Side-chain changes in a nanobody modelled against a bacterial HEPN domain protein

An aspartate set among the tyrosines of a loop is the most distinctive residue at this site on the target, a bacterial HEPN domain protein. Neighbouring helices add hydrophobic side chains and several glutamates. All structures and binding outcomes described here are computed, and none comes from an assay.

Target sequence: MSEQVEKWLLKAEHDLIVARNESKIEGAPTDVICFHCQQAVEKYLKAFLTHHQVDMRRTHNIAELLTLCIEKDRDFEELKKRRIYELTIYAVQVRYPDDFYIPSPEETTEALTMAEYTRAFVMRKLS

Starting nanobody sequence: EVQLVESGGGLVQAGGSLRLSCVASGITPPLLAAAWYRQPPGNERDWVATIWLDKTQYADSVKGRFTVSRDNAKNTLYLQMNSLEPEDTATYYCWDYIEKIWGQGTLVTVSS

Predicted starting complex, target first:
């Protein structure tokens, strides 16, 4: 496993650790939890693409990363069926107060589930 | 190449209806977090409505009259505008929060 792949995985693990820890705190901000879920998933996909030496400098969202992953390994269609690309909304920065989006507890639980599933999926592919 | 193209604007009498479309290309999947804005003649661009996955939000001035929706199969965002008023006259723009791009706009003119 290359040094660059290990760096992506380490950064993804840090994001997921933050998301897990914040989810245990009463009153924790759900937007922050979901943001870190999004960040973790993005970095796990980048680890896979880096392992396969895919140029992704112009790719900036989970849907585009996932399309590239599917081209390398059709099993990644399973992540698309689970709609993990929807996590991208949690990385959006709003321009106006009325555009601000706060995830529900149910959406937060789903974001964590997607992030954990993606981690397990990618780690199996890299082993 | 990522593009948003609005259509459906035109001249309509007060009390009338129009449906605007915003077709996205080069985005996969498009318009997960997207909005309609409008720019009245000589004024700044004002927020109209936003869709966040399956949730919608509206400016107070359009609540109950306008409906935003998305057709994922067609990569299209819609704005259904009912009970139009002369104050709704503006160029309407589509915005994608993820790709951070604007469409070129479609003009709506509401005559009394």

Numbering is sequential along each chain and follows no antibody scheme. Initially, the nanobody's CDR1 lies against target A63 and Y85, CDR2 spans target E86 to E107, and CDR3 meets target N61, T88 and the loop aspartate, D99. Framework Y37 and W47 also touch that loop. Each mutant is compared with the baseline, the best design up to that point. All changes are in the nanobody.

1. K55->N and Q57->R alter CDR2, where K55 rests on target Y101 and forms a salt bridge with E107, and Q57 grazes target D99 and F100. Predicted binding is essentially unchanged, so the baseline stays. N55 gives up the salt bridge but hydrogen-bonds to target Y101, which may compensate. R57 only brushes target D98.

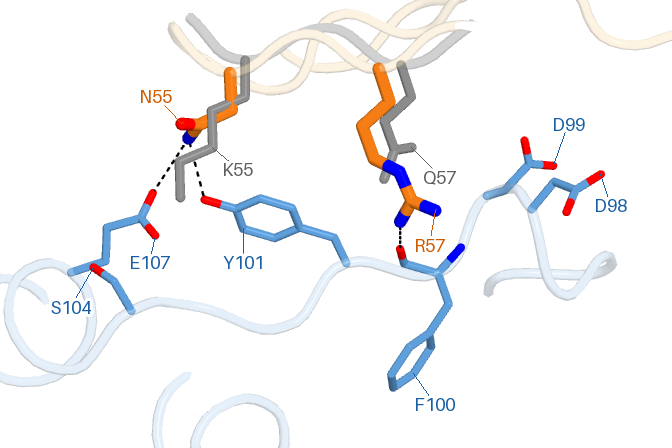
K55->N and Q57->R near target D99, Y101 and E107, with old side chains gray, new ones orange and target residues blue. These views use one predicted model apiece and draw its polar contacts as dashes; only those that persist from model to model count as bonds in the text.

2. T28->G removes a CDR1 side chain that skims target N61, A63 and E64. It comes with E99->K in CDR3, where the glutamate hydrogen-bonds to target N61 but sits near the like charge of E64. The pair is expected to reduce affinity. Neither new residue holds a lasting contact, so the charge reversal apparently gains no partner.

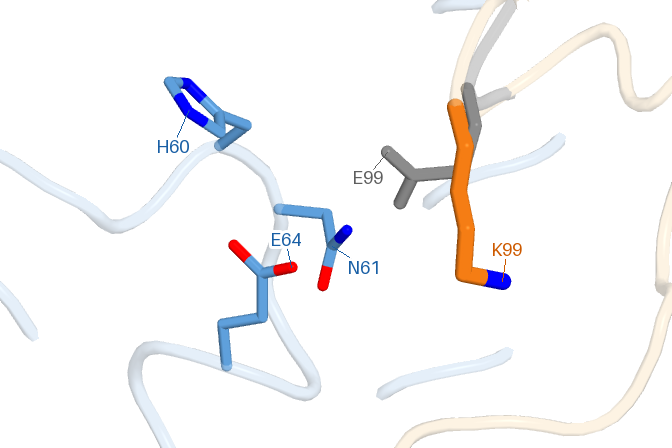
E99->K beside target H60, N61 and E64.

3. P29->V replaces a CDR1 contact with target A63 and Y85, and W52->Y a CDR2 contact with target V92, D99 and Y101. The predicted effect is neutral, and neither is kept. V29 retains the proline's partners, while Y52 meets target V94 and Y101. The pose shifts, and new contacts with target E86 and Y96 may offset nanobody Y97's loss of V92 and D99.

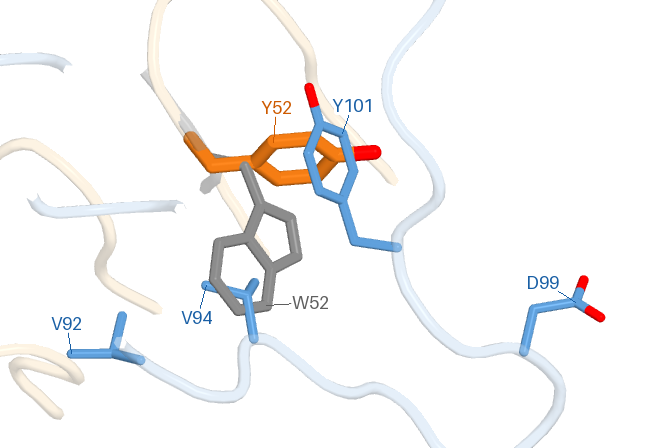
W52->Y among target V92, V94, D99 and Y101.

4. T50->S trims a CDR2 residue that scarcely reaches target D99, while I98->P replaces a CDR3 residue lying against target T88. This mutant is a better predicted binder and becomes the baseline. S50 has no persistent contact, and P98 touches target V92 as well as T88. Either the added hydrophobic contact or less bulk near target D99 could be responsible.

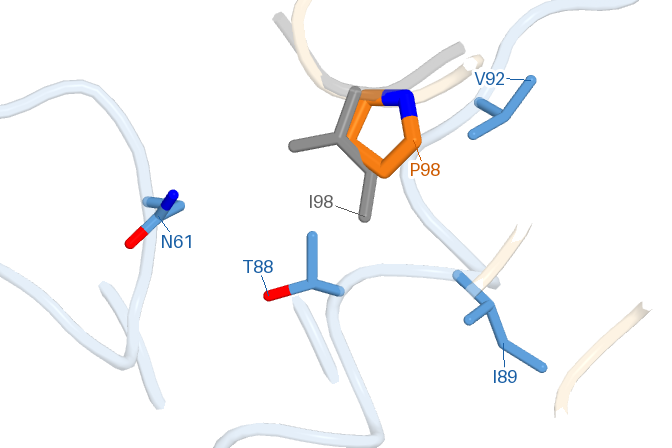
I98->P near target T88, I89 and V92.

5. A34->M in CDR1 and S50->T in CDR2 enlarge residues that have no regular target partner. Predicted binding is weaker, and the baseline stands. M34 stays out of contact, while T50 hydrogen-bonds to target D99. Nanobody Y37 loses its own bond to that aspartate, so the new bond may merely replace another. CDR1 contacts also rearrange, leaving the cause uncertain.

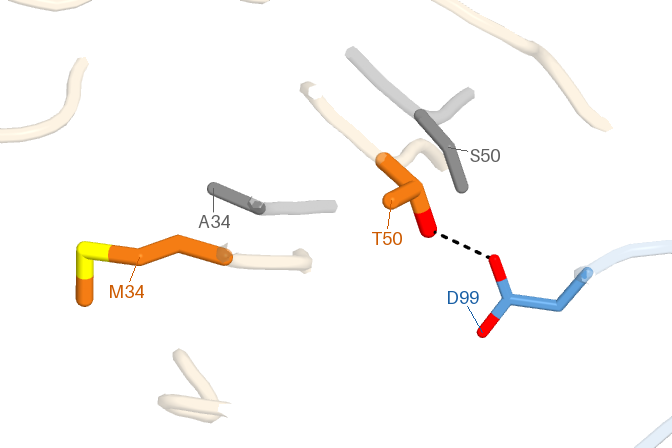
S50->T and A34->M, with target D99.

6. A33->L enlarges a CDR1 residue touching target I89, and Q57->K replaces a glutamine that now hydrogen-bonds to the backbone of target F100. The predicted effect is strongly negative. The mutant cannot be placed reliably on the target, so its contacts are unknown. Crowding by leucine near target I89 is one possibility.

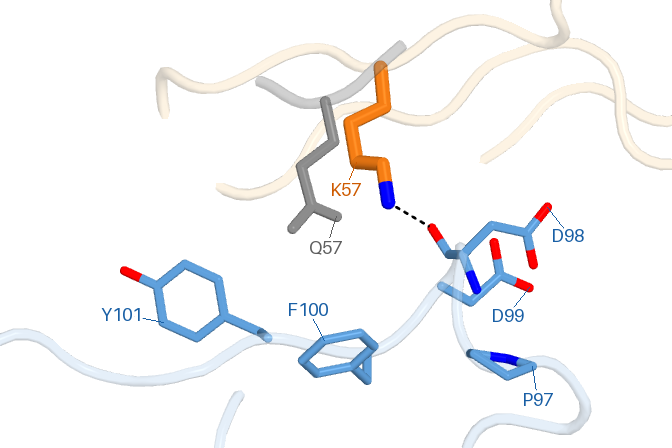
Q57->K beside the target loop from P97 to Y101.

7. A33->L, again at the contact with target I89, is paired with W52->V, which removes the ring lying on target V92 and Y101. This is a much poorer predicted binder, with no dependable binding geometry. The leucine shared with mutant 6 comes under suspicion, although neither mutant tests it alone.

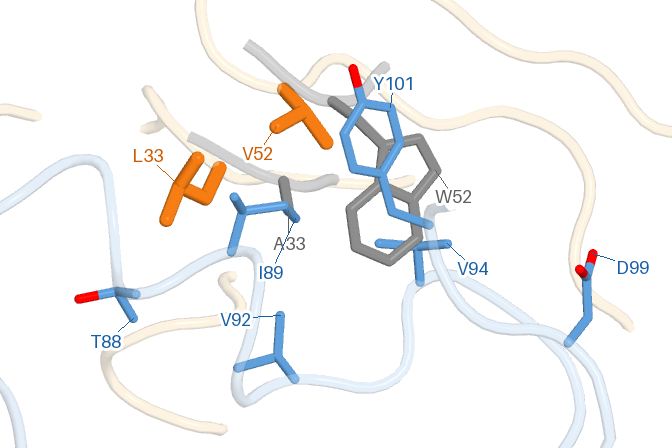
W52->V and A33->L near target I89, V92 and Y101.

8. Q57->N shortens the side chain bonded to the backbone of target F100. Y97->L removes a CDR3 tyrosine that touches target V92 and hydrogen-bonds to D99. Together they are expected to reduce affinity sharply, and no convincing complex emerges. Leucine has no hydroxyl and asparagine has less reach, so both polar links to the loop may be lost.

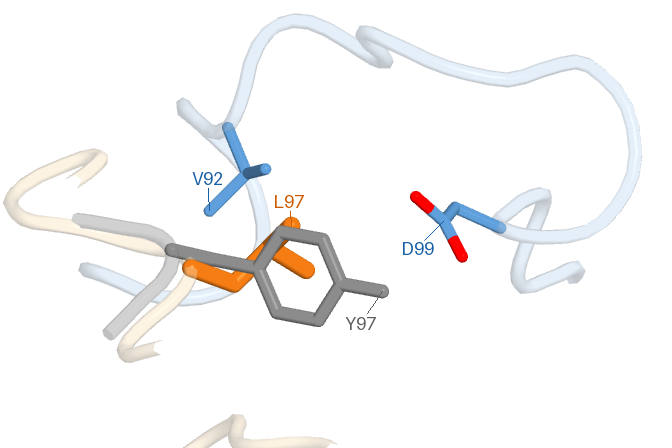
Y97->L with target V92 and D99.

9. W52->G strips away the side chain covering target V92 and Y101, and E99->R reverses a charge now only loosely near target H60 and N61. Predicted binding is far weaker, and the placement is uncertain. Glycine offers target Y101 no side chain and may loosen CDR2, though the arginine could also contribute.

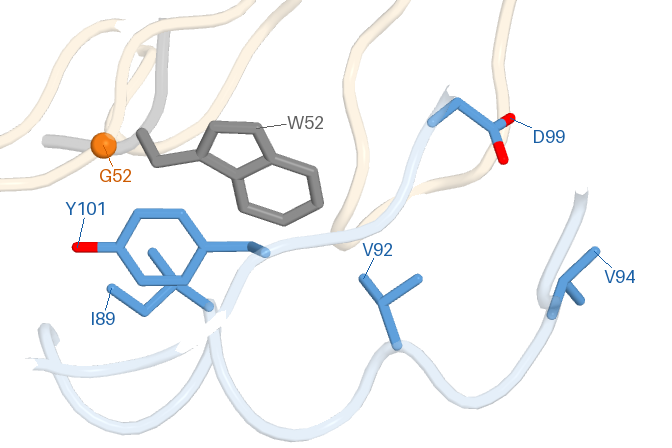
W52->G among target V92, V94, D99 and Y101.

10. P29->L changes a CDR1 contact with target Y85, while L53->T changes the CDR2 leucine resting on target E86 and I89. The predicted effect is large and negative. L29 still meets target Y85, but T53 hardly reaches either former partner. The shorter, more polar threonine is therefore the likelier cause, as it leaves this helix less well covered.

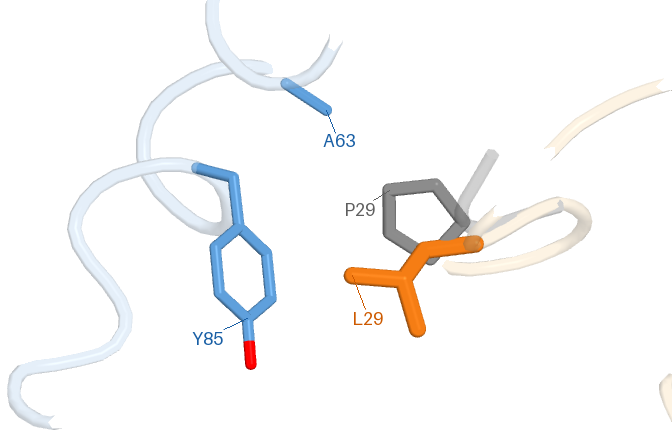
P29->L beside target A63 and Y85.

11. W52->V shrinks the residue on target V92 and Y101, and Q57->K replaces the glutamine bonded to the target F100 backbone. The combination is expected to enhance affinity and forms the new baseline. In a shifted pose, V52 keeps target Y101, while K57 lies along target Y96 and makes a salt bridge with D99. Nanobody W47 moves from target D98 to Y96 and P97, and Y37 loses its bond to D99. The smaller valine may let lysine reach the aspartate. Since both changes appeared separately with A33->L, suspicion of that leucine grows.

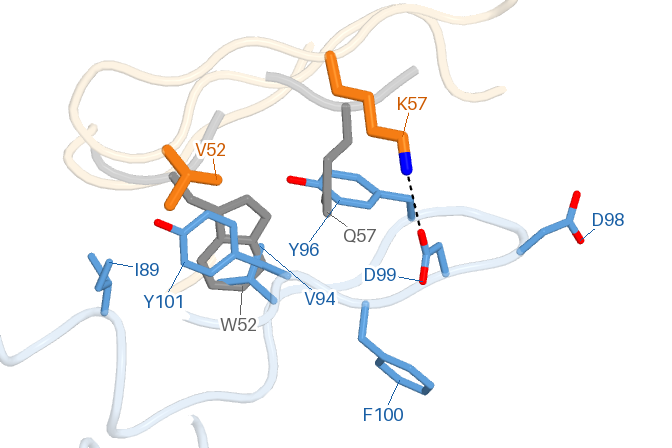
W52->V and Q57->K near target Y96, D99, F100 and Y101.

12. S50->D and P98->D put acids where serine now touches target Y96 and proline touches target T88. The mutant is a far poorer predicted binder. Nanobody D98 hydrogen-bonds to target N61 and contacts T88 and V92, but D50 leaves Y96 and only grazes R95. Nanobody E99 also approaches target E64. Extra negative charge on an already acidic site probably outweighs the new bond.

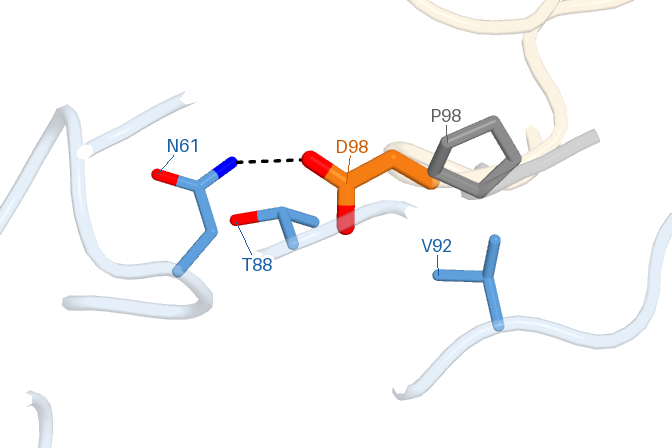
P98->D among target N61, T88 and V92.

13. V52->Y restores a ring at the contact with target Y101, and L53->D places an acid where leucine covers target E86 and I89. Predicted binding is much weaker, with no trustworthy pose. Tyrosine was tolerated in mutant 3, albeit on another baseline. That points toward the aspartate, which could repel target E86 and is a poor partner for I89.

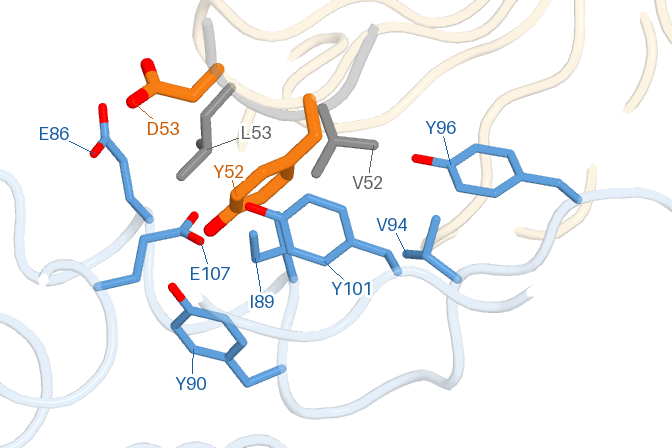
V52->Y and L53->D laid onto the baseline pose, near target E86, I89 and Y101.

14. V52->E and P98->N make polar the residues touching target Y101 and T88, respectively. They are expected to reduce affinity greatly, and the model settles on no clear complex. Both remove nonpolar surface, and the glutamate brings negative charge toward an acidic loop, but their effects cannot be separated.

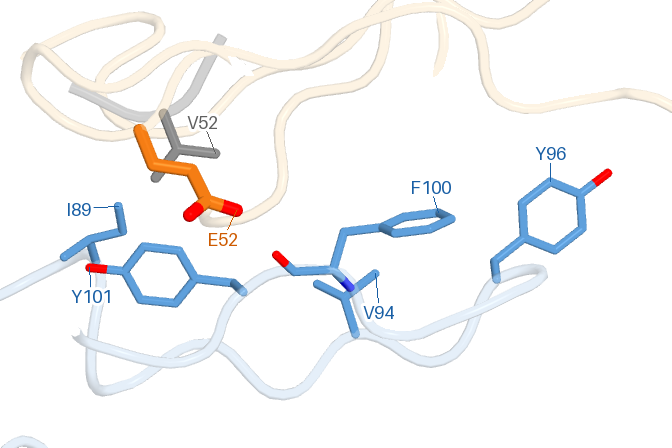
V52->E near target V94, Y96 and Y101.

15. A34->M enlarges a CDR1 residue with no consistent target contact, and P98->I returns the original side chain to the contact with target T88. The predicted effect is positive, and both changes enter the baseline. I98 keeps target T88, while M34 remains off the interface. Nanobody T28 gains target A63 and E64, and P30 replaces P29 against Y85. Methionine may reposition CDR1 indirectly, as similar contacts arose in mutant 5, although that mutant, which also carried T50, fared worse.

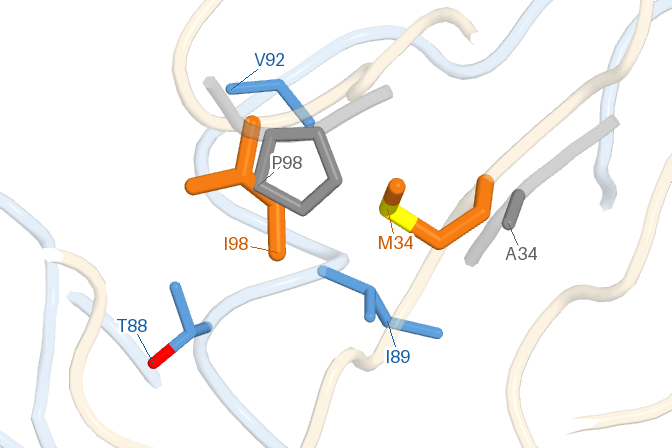
P98->I and A34->M, with target T88, I89 and V92.

16. L32->P and A33->V alter CDR1, where leucine spans target Y85, E86 and I89, and alanine lightly touches target I89 and V94. Predicted binding is weaker, so neither is retained. V33 meets its partners more fully, and nanobody T28 and K55 gain hydrogen bonds. P32, however, contacts target T88 and I89 while giving up Y85 and E86, a loss that may outweigh those gains.

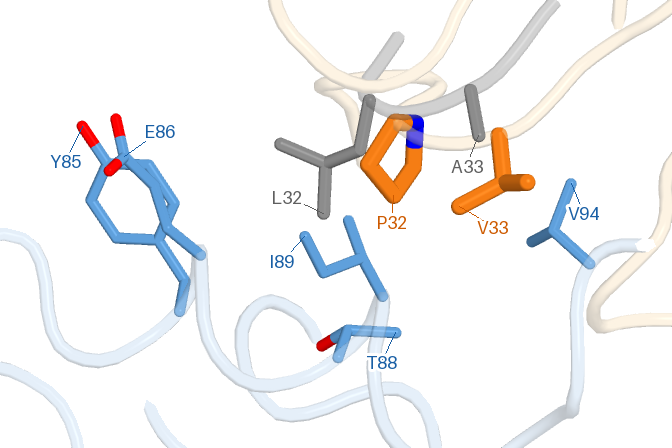
L32->P and A33->V near target Y85, E86, I89 and V94.

17. P30->L enlarges the residue on target Y85, and V52->I the one against target Y96 and Y101. The result is a poorer predicted binder. L30 adds target A63 and I52 adds V94, but nanobody K57 loses its salt bridge with target D99. The extra hydrophobic contact seems not to repay that loss.

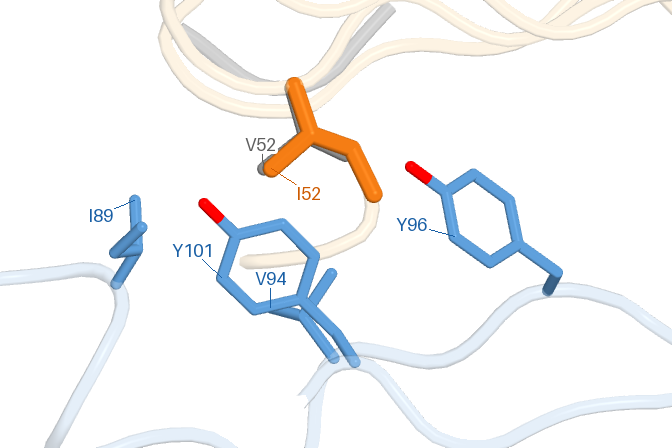
V52->I among target I89, V94, Y96 and Y101.

18. L32->Y replaces the leucine across target Y85, E86 and I89, while E99->Y removes the negative charge near target E64. The pair is expected to reduce affinity. Y32 keeps the leucine's partners and adds a hydrogen bond to the target Y85 backbone, and Y99 skims target N61 and E64. These contacts do not explain the decline.

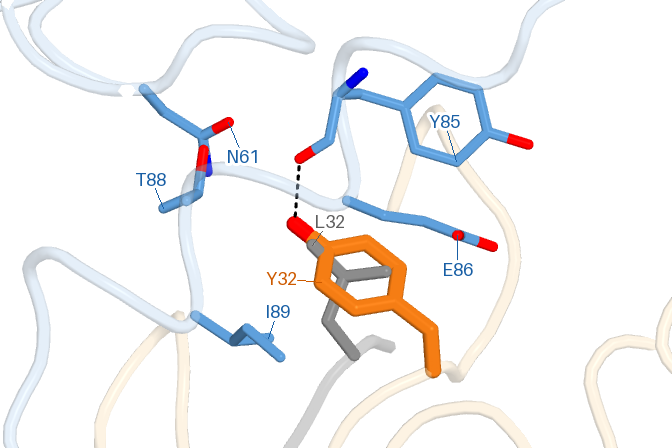
L32->Y near target Y85, E86 and I89.

19. L32->E introduces an acid at the contact with target Y85, E86 and I89. K57->R exchanges the lysine that lies on target Y96 and pairs with D99. The predicted effect is severely negative, and no reliable pose is found. Arginine preserves the charge, so repulsion between the new glutamate and target E86 is the more plausible cause, though arginine may also fit poorly.

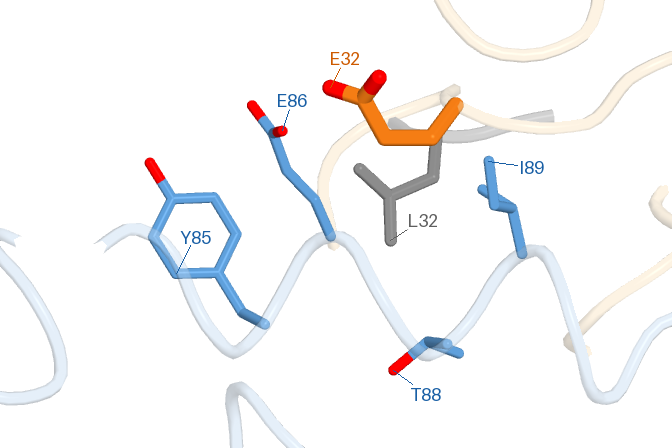
L32->E beside target Y85, E86, T88 and I89.

The best design overall is mutant 15, which differs from the start by A34->M, T50->S, W52->V and Q57->K. Its predicted binding is far stronger than the starting nanobody's, and its interface is modelled with confidence.

Final nanobody sequence: EVQLVESGGGLVQAGGSLRLSCVASGITPPLLAMAWYRQPPGNERDWVASIVLDKTKYADSVKGRFTVSRDNAKNTLYLQMNSLEPEDTATYYCWDYIEKIWGQGTLVTVSS

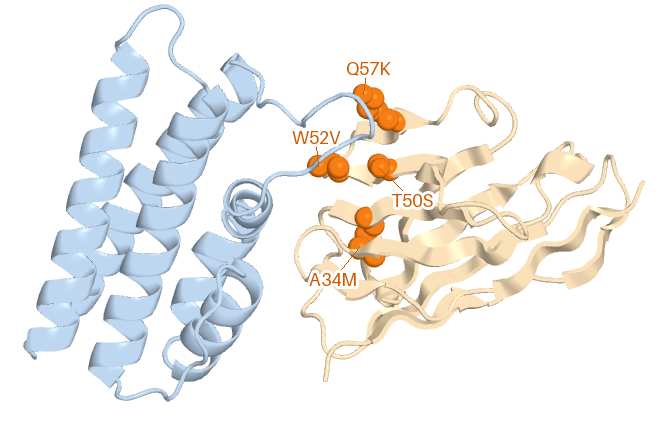
The final complex, with the target pale blue, the nanobody pale orange and side chains that differ from the start as orange spheres.

The predictions favor a binder that covers the target's helical patch with nonpolar side chains and meets its acidic residues with lysines. Nanobody L32 and L53 cover target E86 and I89, L32 and P30 meet Y85, and isoleucine or proline at position 98 suits T88. On the loop side, small S50 and V52 sit against target Y96, with V52 also on Y101, while K57 pairs with target D99 and K55 with E107. Nanobody W47 rests on target P97, and Y97 contacts V94 and the R95 backbone. Methionine is favored at position 34 in this combination, despite making no direct contact.

The predictions disfavor new acids at nanobody positions 32, 50, 52, 53 and 98, more bulk at 33, and a short polar residue at 53. Every mutant replacing E99 also fares worse, despite that residue's proximity to target E64. Because changes come in pairs, these preferences remain inferences, but added contacts alone do not ensure stronger predicted binding, particularly when the salt bridge to target D99 or the cover over the helix is lost.